# Design review: a minibinder against a Flaviflexus thioredoxin family protein

The target was a thioredoxin family protein from Flaviflexus.

Target sequence: MSCEALFFTAPWCDPCRQAAPIFSEVMREANLPSTIVDVDLTPDLADRFGVERLPTLVIVSDGVLRGSLTGSRPKAEVRSFVDSALGEVDPPVLPTVAD

Starting binder: NEYKEVFYRALKMKKFRKEVSRLNSLIREYKRAKSSEEKANIEYEIRKVLRSVLIDYKKLTGMKIDVIEYVKEFAKFVERKVNQ

Here is the predicted structure of the unmutated complex.
Amino acid sequence: MSCEALFFTAPWCDPCRQAAPIFSEVMREANLPSTIVDVDLTPDLADRFGVERLPTLVIVSDGVLRGSLTGSRPKAEVRSFVDSALGEVDPPVLPTVAD
Amino acid sequence: NEYKEVFYRALKMKKFRKEVSRLNSLIREYKRAKSSEEKANIEYEIRKVLRSVLIDYKKLTGMKIDVIEYVKEFAKFVERKVNQ
Repeated sequence: MSCEALFFTAPWCDPCRQAAPIFSEVMREANLPSTIVDVDLTPDLADRFGVERLPTLVIVSDGVLRGSLTGSRPKAEVRSFVDSALGEVDPPVLPTVAD
Repeated sequence: NEYKEVFYRALKMKKFRKEVSRLNSLIREYKRAKSSEEKANIEYEIRKVLRSVLIDYKKLTGMKIDVIEYVKEFAKFVERKVNQ
């Protein structure tokens, strides 16, 4: 399970400035490798992942898009998105009895 | 100014009439936009159209053009004119 995050942004994108520190904080907390992608410099990568609006956060696993989140969002929403895209697997819950 | 002359020549071509129409529509939307999020989205759309035009123009003419640089500079020029 090799996951990474791509954060699509641009220097002319005002809402991207608000989103960037939130994105960085969530990536650190999730211990998720991440890259900031400037769509002016690498437009082909944005095209590859169907990025049509900025900012956009994508989660990629083994080259496959797992999810994308567009817009400047509160931290809790970004965290929820990342958790969902990683597809967390809870450990089995044993019924009731102290083991 | 070389990027301006190249784009002016390209955008005059009949081949790009639909792109010119879309650019004009996007510029009108930008002038009416009220939020920074709306403006950023329209700026991104304008840049995508400009890039598509210039890629096709480069193929058609065989010119050696730095597409990334020319689109970036022309988009800045358009933004300045719109915000005057």

The structures and binding outcomes described here were all predicted by computation, and none was measured.

## Helices 3 and 4 against target Trp12 and Leu41

Step 1 made Y44M+R47F in binder helix 3. Tyr44 had contacted target Trp12, Val39 and Val51 through Leu54, hydrogen bonding to the Val51 backbone. Binder Arg47 had rested on target Trp12 and formed a salt bridge with Asp40. Against the starting sequence, the variant lost heavily on predicted affinity. No reliable binding position emerged, plausibly because the two nonpolar replacements could supply neither the hydrogen bond nor the salt bridge.

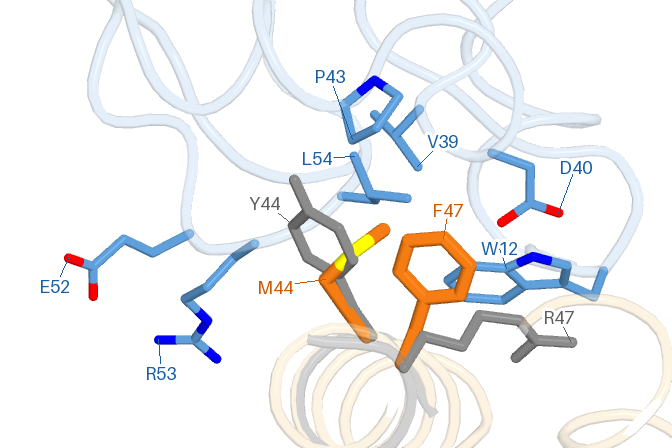
Y44M+R47F on the parent's pose, with old side chains gray, new ones orange and target residues, including Trp12 and Asp40, blue. In every panel, a dashed line is a polar contact in that particular model; some don't hold up in repeat predictions, and the text doesn't count them.

Step 2 introduced A40L+I68W. Binder Ala40 had sat against target Cys13 and Pro15, while Ile68, in binder helix 4, had met target Leu41. Following these substitutions, the binder was predicted to bind much less tightly. Its placement became uncertain. Both side chains grew considerably, so crowding at either site was a possible cause.

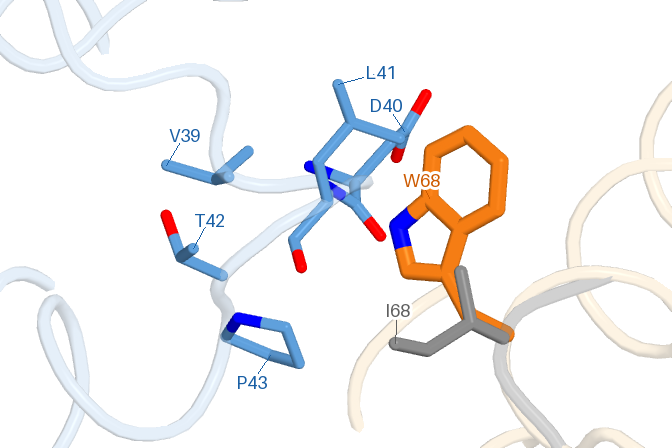
I68W overlaid on the parent's pose near target Asp40, Leu41 and Pro43.

Step 3 combined E45K+K48R+I68H. Binder Glu45 had grazed target Glu52, Lys48 had brushed target Val51 and Glu52, and Ile68 had contacted target Leu41. The variant probably bound worse, according to the prediction. Its contacts could not be assigned, although a polar histidine may have been a poorer partner for the target's leucine.

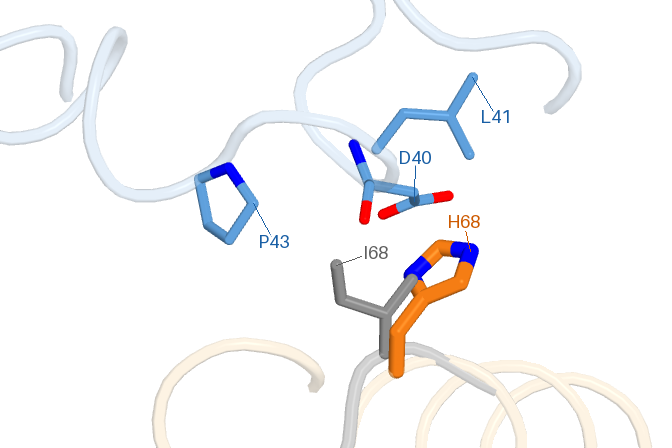
I68H beside target Asp40, Leu41 and Pro43.

Step 4, Y44Q+I68F, replaced the binder tyrosine lying between target Trp12 and the Val51 loop, along with the isoleucine on target Leu41. From what the model showed, the pair likely diminished binding greatly. The complex was poorly defined. Glutamine can hydrogen bond but lacks a broad ring, which suggested lost packing, though phenylalanine's extra bulk could also have contributed.

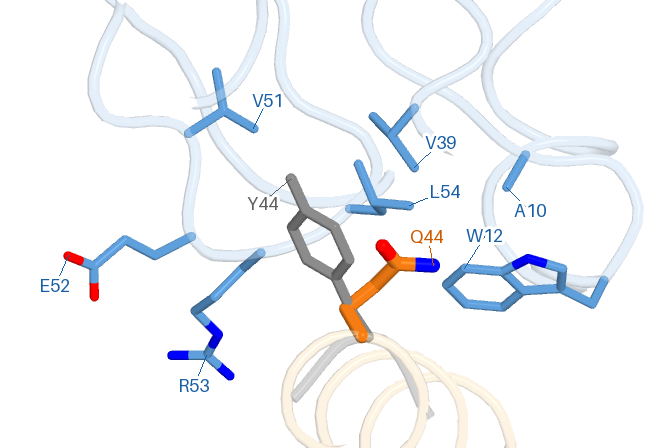
Y44Q on the parent's pose among target Trp12, Val39, Val51 and Leu54.

Step 5 made E5S+E43M+K72I. Binder Glu5 had no lasting target contact, Glu43 had lain against target Trp12, and Lys72 had only skimmed target Asp40. Against the parent sequence, the variant won on predicted affinity and became the new parent. Binder Met43 stayed on target Trp12, Ile72 settled against target Asp40, and binder Asn41 gained a hydrogen bond to the backbone of target Leu54. Methionine probably suited the indole ring better than a charged carboxylate, but no substitution could be credited alone.

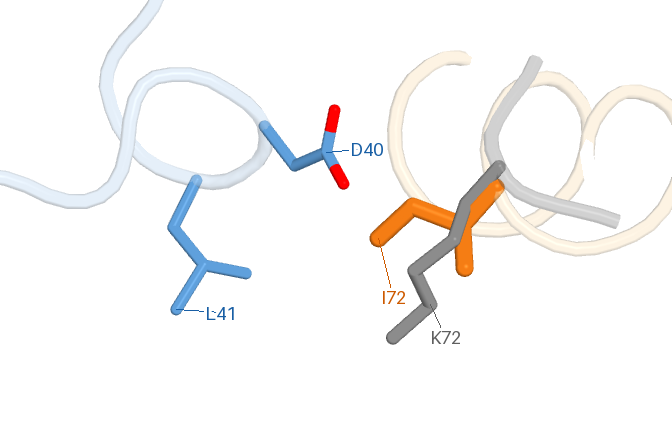
K72I beside target Asp40 and Leu41.

## The binder's scaffold and the edge near target Pro15

Step 6 introduced K14A+A75G, in a binder loop and helix 4 respectively. Neither original residue had steadily touched the target. Following the change, the binder was expected to bind more tightly, and both substitutions were carried forward. The new residues made no lasting contact either, so the interface did not explain the gain.

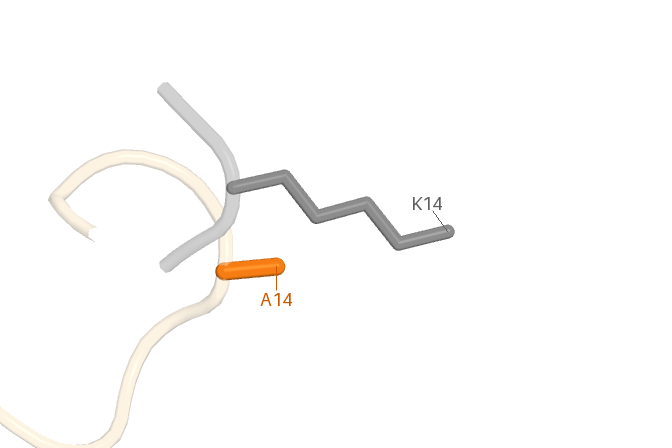
K14A, with no target residue near enough to draw.

Step 7 was N41F+M43G. Binder Asn41 had contacted target Arg53 and hydrogen bonded to the Leu54 backbone, while binder Met43 had leaned on target Trp12. In the model, the variant probably bound far worse. It had no dependable docked position. Phenylalanine lacks asparagine's side-chain amide and glycine offers nothing to pack against tryptophan, so either loss could have mattered.

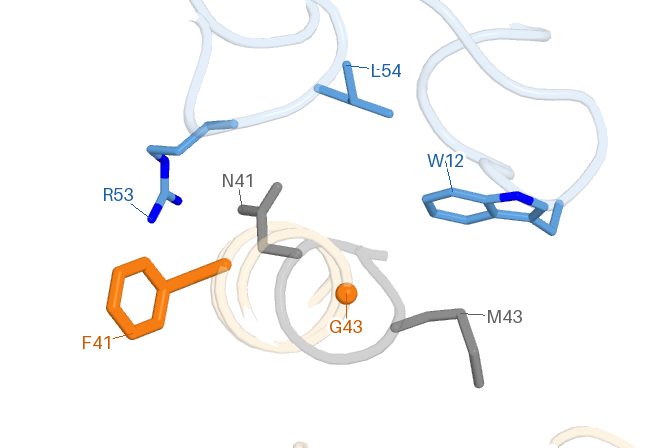
N41F+M43G on the parent's pose with target Trp12, Arg53 and Leu54.

Step 8, L11K+V82A, changed residues in binder helices 1 and 4 that had no steady target partner. The model indicated that this likely weakened binding severely. Neither replacement engaged the target, yet binder Asn41 lost its hydrogen bond to target Leu54. Binder Ser36, Tyr44 and Arg47 gained packing against target Asp14, Arg53 and Asp40, respectively. Replacing two hydrophobic side chains may have disturbed the fold that positioned helix 3.

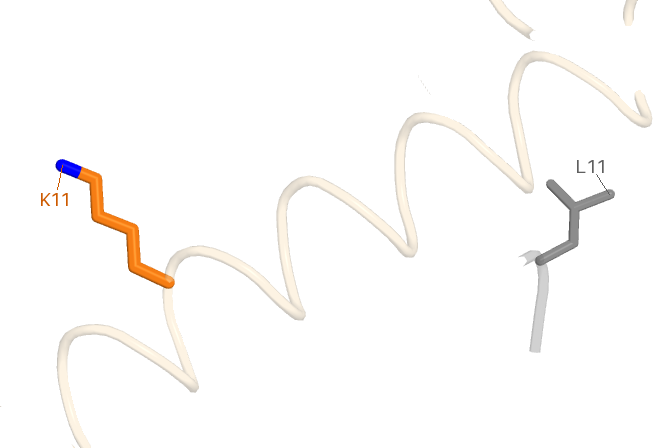
L11K, with the parent overlaid on the new pose and no target residue in range.

Step 9 made E37I+A40E. Binder Glu37 had lightly touched target Pro15 and Gly71, and Ala40 had nestled against target Cys13 and Pro15. Against the parent sequence, the variant lost by a wide margin on computed affinity. Its binding mode was unresolved. Together with the earlier leucine variant, this suggested limited room at binder position 40, although neither step changed that position alone.

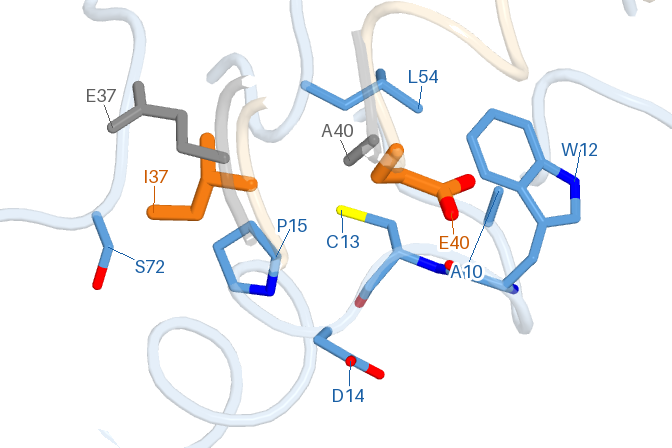
E37I+A40E on the parent's pose near target Trp12, Cys13, Pro15 and Ser72.

## Around target Trp12, Asp40 and Glu52

Step 10 introduced K48Y+I72K. Binder Lys48 had just reached target Glu52, and Ile72 had pressed against target Asp40. Following these substitutions, predicted binding was far less tight. The model could not place the binder with confidence. Tyrosine removed a positive charge near a glutamate, while lysine reversed part of step 5, and either might have been costly.

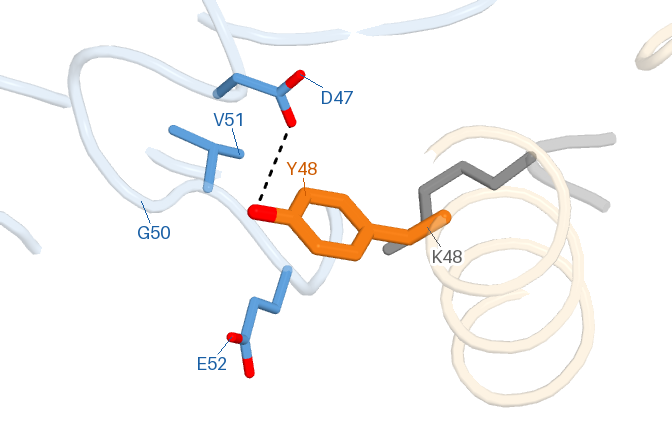
K48Y near target Asp47, Val51 and Glu52.

Step 11, M43F+I72S, replaced the binder methionine on target Trp12 and the isoleucine on target Asp40. The variant probably bound much worse, by the model's estimate. Binder Phe43 still met the tryptophan, but Ser72 scarcely reached the aspartate. Reduced packing at position 72 was one likely contributor, though a rigid ring at 43 may also have fitted less well than flexible methionine.

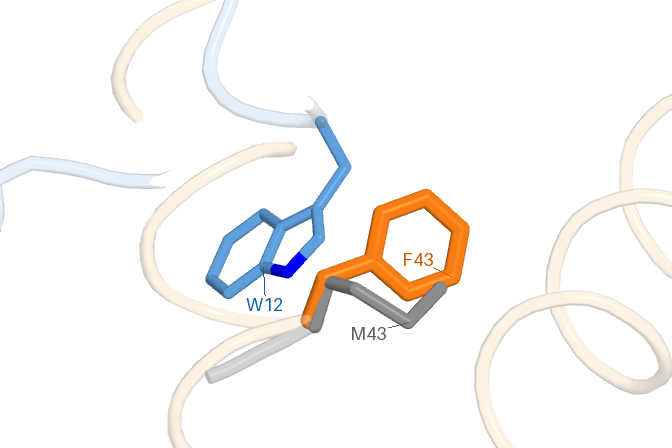
M43F against target Trp12.

Step 12 made R47M+I68M. Binder Arg47 had engaged target Trp12 and Asp40, and Ile68 had touched target Leu41. Judging from the model, the pair likely reduced binding sharply. No trustworthy arrangement was found. Methionine can mimic arginine's nonpolar stem but not its charge, so the missing salt bridge was a reasonable suspect, alongside the altered shape at position 68.

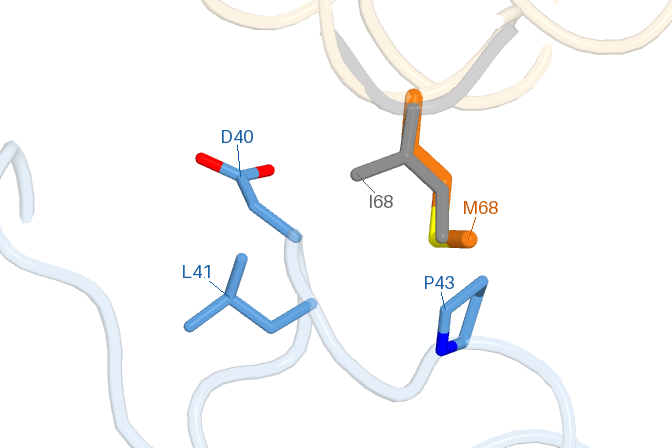
I68M on the parent's pose near target Asp40, Leu41 and Pro43.

Step 13 paired M43R+Y57F. Binder Met43 had contacted target Trp12, whereas binder Tyr57 had no regular partner on the target. Against the parent sequence, the variant lost badly on modelled affinity. Its position was uncertain. Arginine put a charge back where step 5 had removed one, which may have been unfavorable, but the lost tyrosine hydroxyl could equally have mattered.

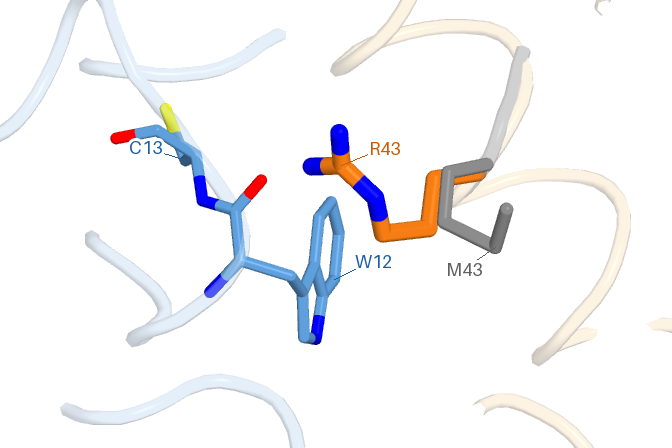
M43R on the parent's pose beside target Trp12 and Cys13.

Step 14 introduced K48R+S52K in helix 3. Binder Lys48 had made only glancing contact with target Glu52, and binder Ser52 had no steady contact. Following the change, the binder was predicted to hold the target more tightly, and it became the parent sequence. Binder Arg48 now lay against target Glu52, while binder Lys52 found no lasting partner. Arginine's longer reach may have helped, as may the added lysine's positive charge facing an acidic target.

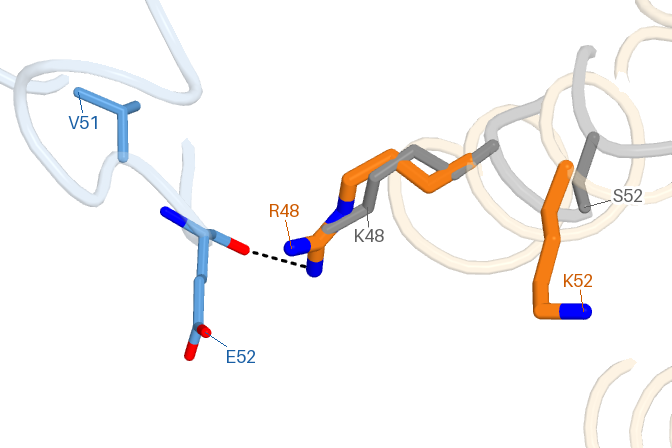
K48R+S52K with target Val51 and Glu52.

## The supporting helices and the face of helix 3

Step 15 combined L11R+K64N+F77Y, in binder helix 1, a loop and helix 4. None of the original residues had consistently touched the target. The variant probably bound worse, as modelled. The replacements also stayed off the interface, but binder Ile68 lost contact with target Leu41 while binder Arg47 gained packing on target Asp40. This hinted at an indirect shift in how the helices sat.

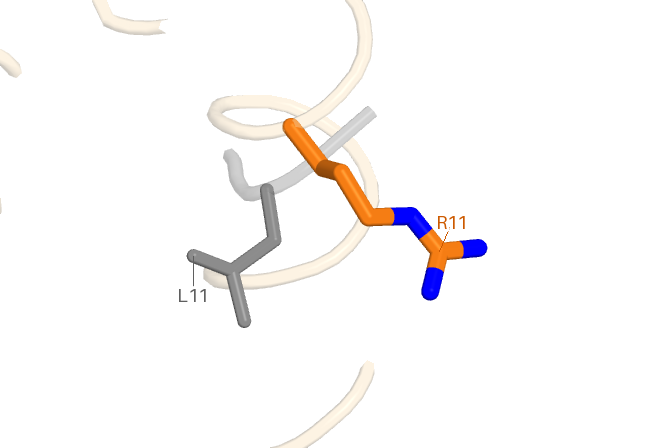
L11R, with no target residue close enough to show.

Step 16 made E37L+Y44I+R47W. Binder Glu37 had skimmed target Pro15, Gly71 and Ser72. Binder Tyr44 had spanned target Trp12, Val39 and the Val51 loop, and Arg47 had joined target Trp12 and Asp40. From the prediction, these substitutions likely diminished binding drastically. No credible complex resulted. As in step 1, the groups making the tyrosine's hydrogen bond and the arginine's salt bridge were removed, and hydrophobic replacements apparently could not compensate.

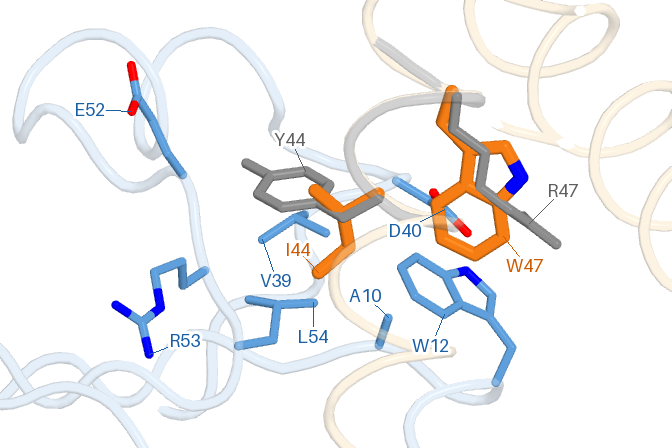
Y44I+R47W on the parent's pose near target Trp12, Val39, Asp40 and Leu54.

Step 17, I55K+Y57F, altered two residues of binder helix 3 that had lacked stable target contacts. Against the parent sequence, the variant lost substantially on predicted affinity. Binder Lys55 only brushed target Asp44, Arg47 added packing on target Asp40, and Ile68 left target Leu41. Y57F had now appeared in two much weaker predictions, so the tyrosine may have supported the fold, though it was never tested separately.

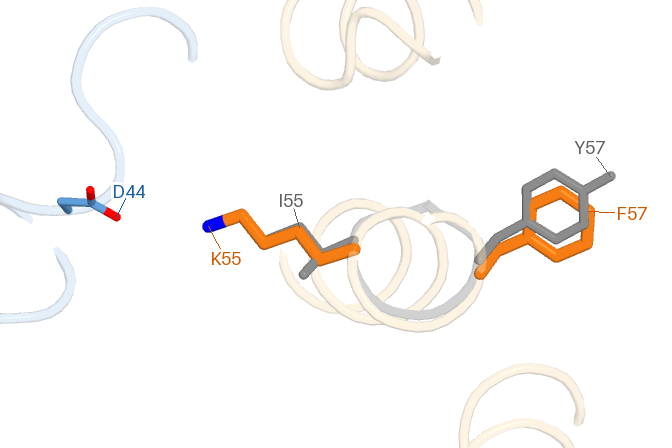
I55K+Y57F with target Asp44.

Step 18 introduced L11R+K15R in binder helix 1 and a nearby loop, where neither residue had held a target contact. Following these substitutions, the binder was expected to bind far less tightly. Neither arginine engaged the target, and binder Ile68 again lost target Leu41. All three variants with a positive charge at binder position 11 had fared worse, suggesting a structural role for the leucine.

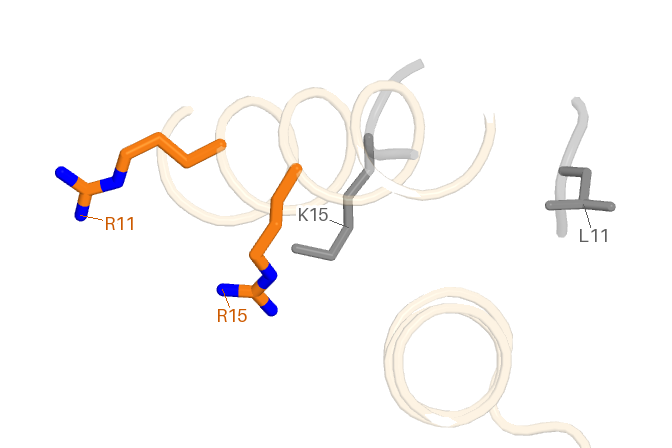
L11R+K15R, with the parent overlaid on the new pose and no target residue nearby.

Step 19 made R48A+R51P+I68V. Binder Arg48 had contacted target Glu52, Arg51 had rested on target Pro43 and formed a salt bridge with target Asp47, and Ile68 had met target Leu41. The variant probably bound far worse, going by the model. It could not be positioned reliably. All three side chains became shorter, two positive charges disappeared, and proline may also have distorted helix 3.

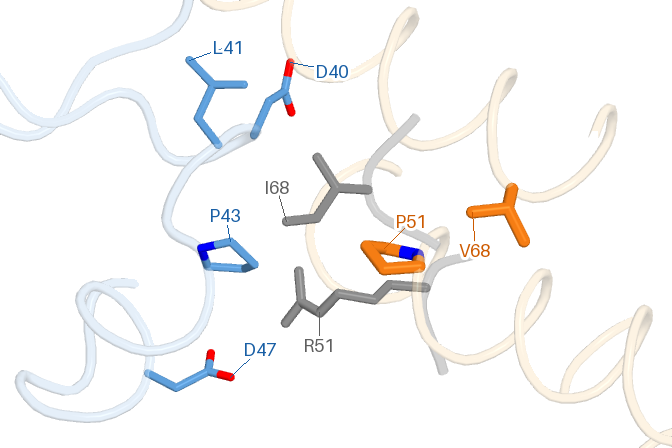
R51P+I68V on the parent's pose near target Leu41, Pro43 and Asp47.

## The interface as a whole

The best design came from step 14 and carried E5S+K14A+E43M+K48R+S52K+K72I+A75G. It was predicted to bind far better than the starting binder, with a confidently modelled interface.

Final sequence: NEYKSVFYRALKMAKFRKEVSRLNSLIREYKRAKSSEEKANIMYEIRRVLRKVLIDYKKLTGMKIDVIEYVIEFGKFVERKVNQ

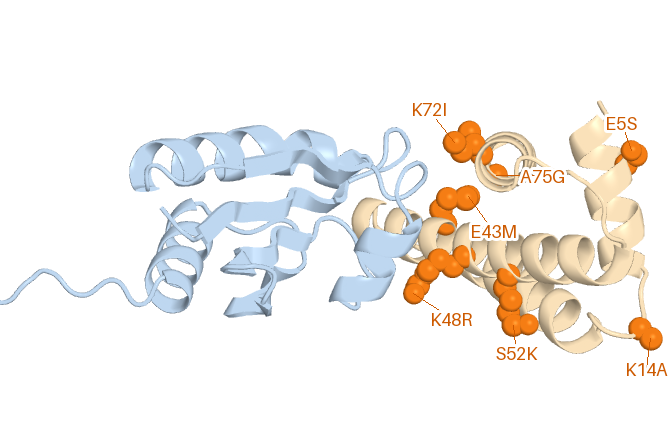
The final complex, with the target pale blue, the binder pale orange and side chains that differ from the start as orange spheres.

The predictions favored an interface carried by binder helix 3, although every step changed several residues, so each preference remained an inference. At its center, binder Tyr44 supplied a ring against target Trp12, Val39 and the Val51 loop, plus a hydrogen bond to the target backbone. Beside it, the favored binder residues were a small Ala40 against target Cys13 and Pro15, a hydrogen-bonding Asn41 for target Leu54, and a flexible, nonpolar Met43 on target Trp12. Arginines at binder positions 47, 48 and 51 matched target Asp40, Glu52 and Asp47, respectively. From helix 4, isoleucines at 68 and 72 provided packing against target Leu41 and Asp40.

The predictions disfavored variants that enlarged binder Ala40, replaced Tyr44 or Ile68, removed the positive charges facing the target's acidic residues, or put proline in helix 3. Away from the interface, they favored keeping binder Leu11 and Tyr57, since a position without target contacts was not necessarily free to change.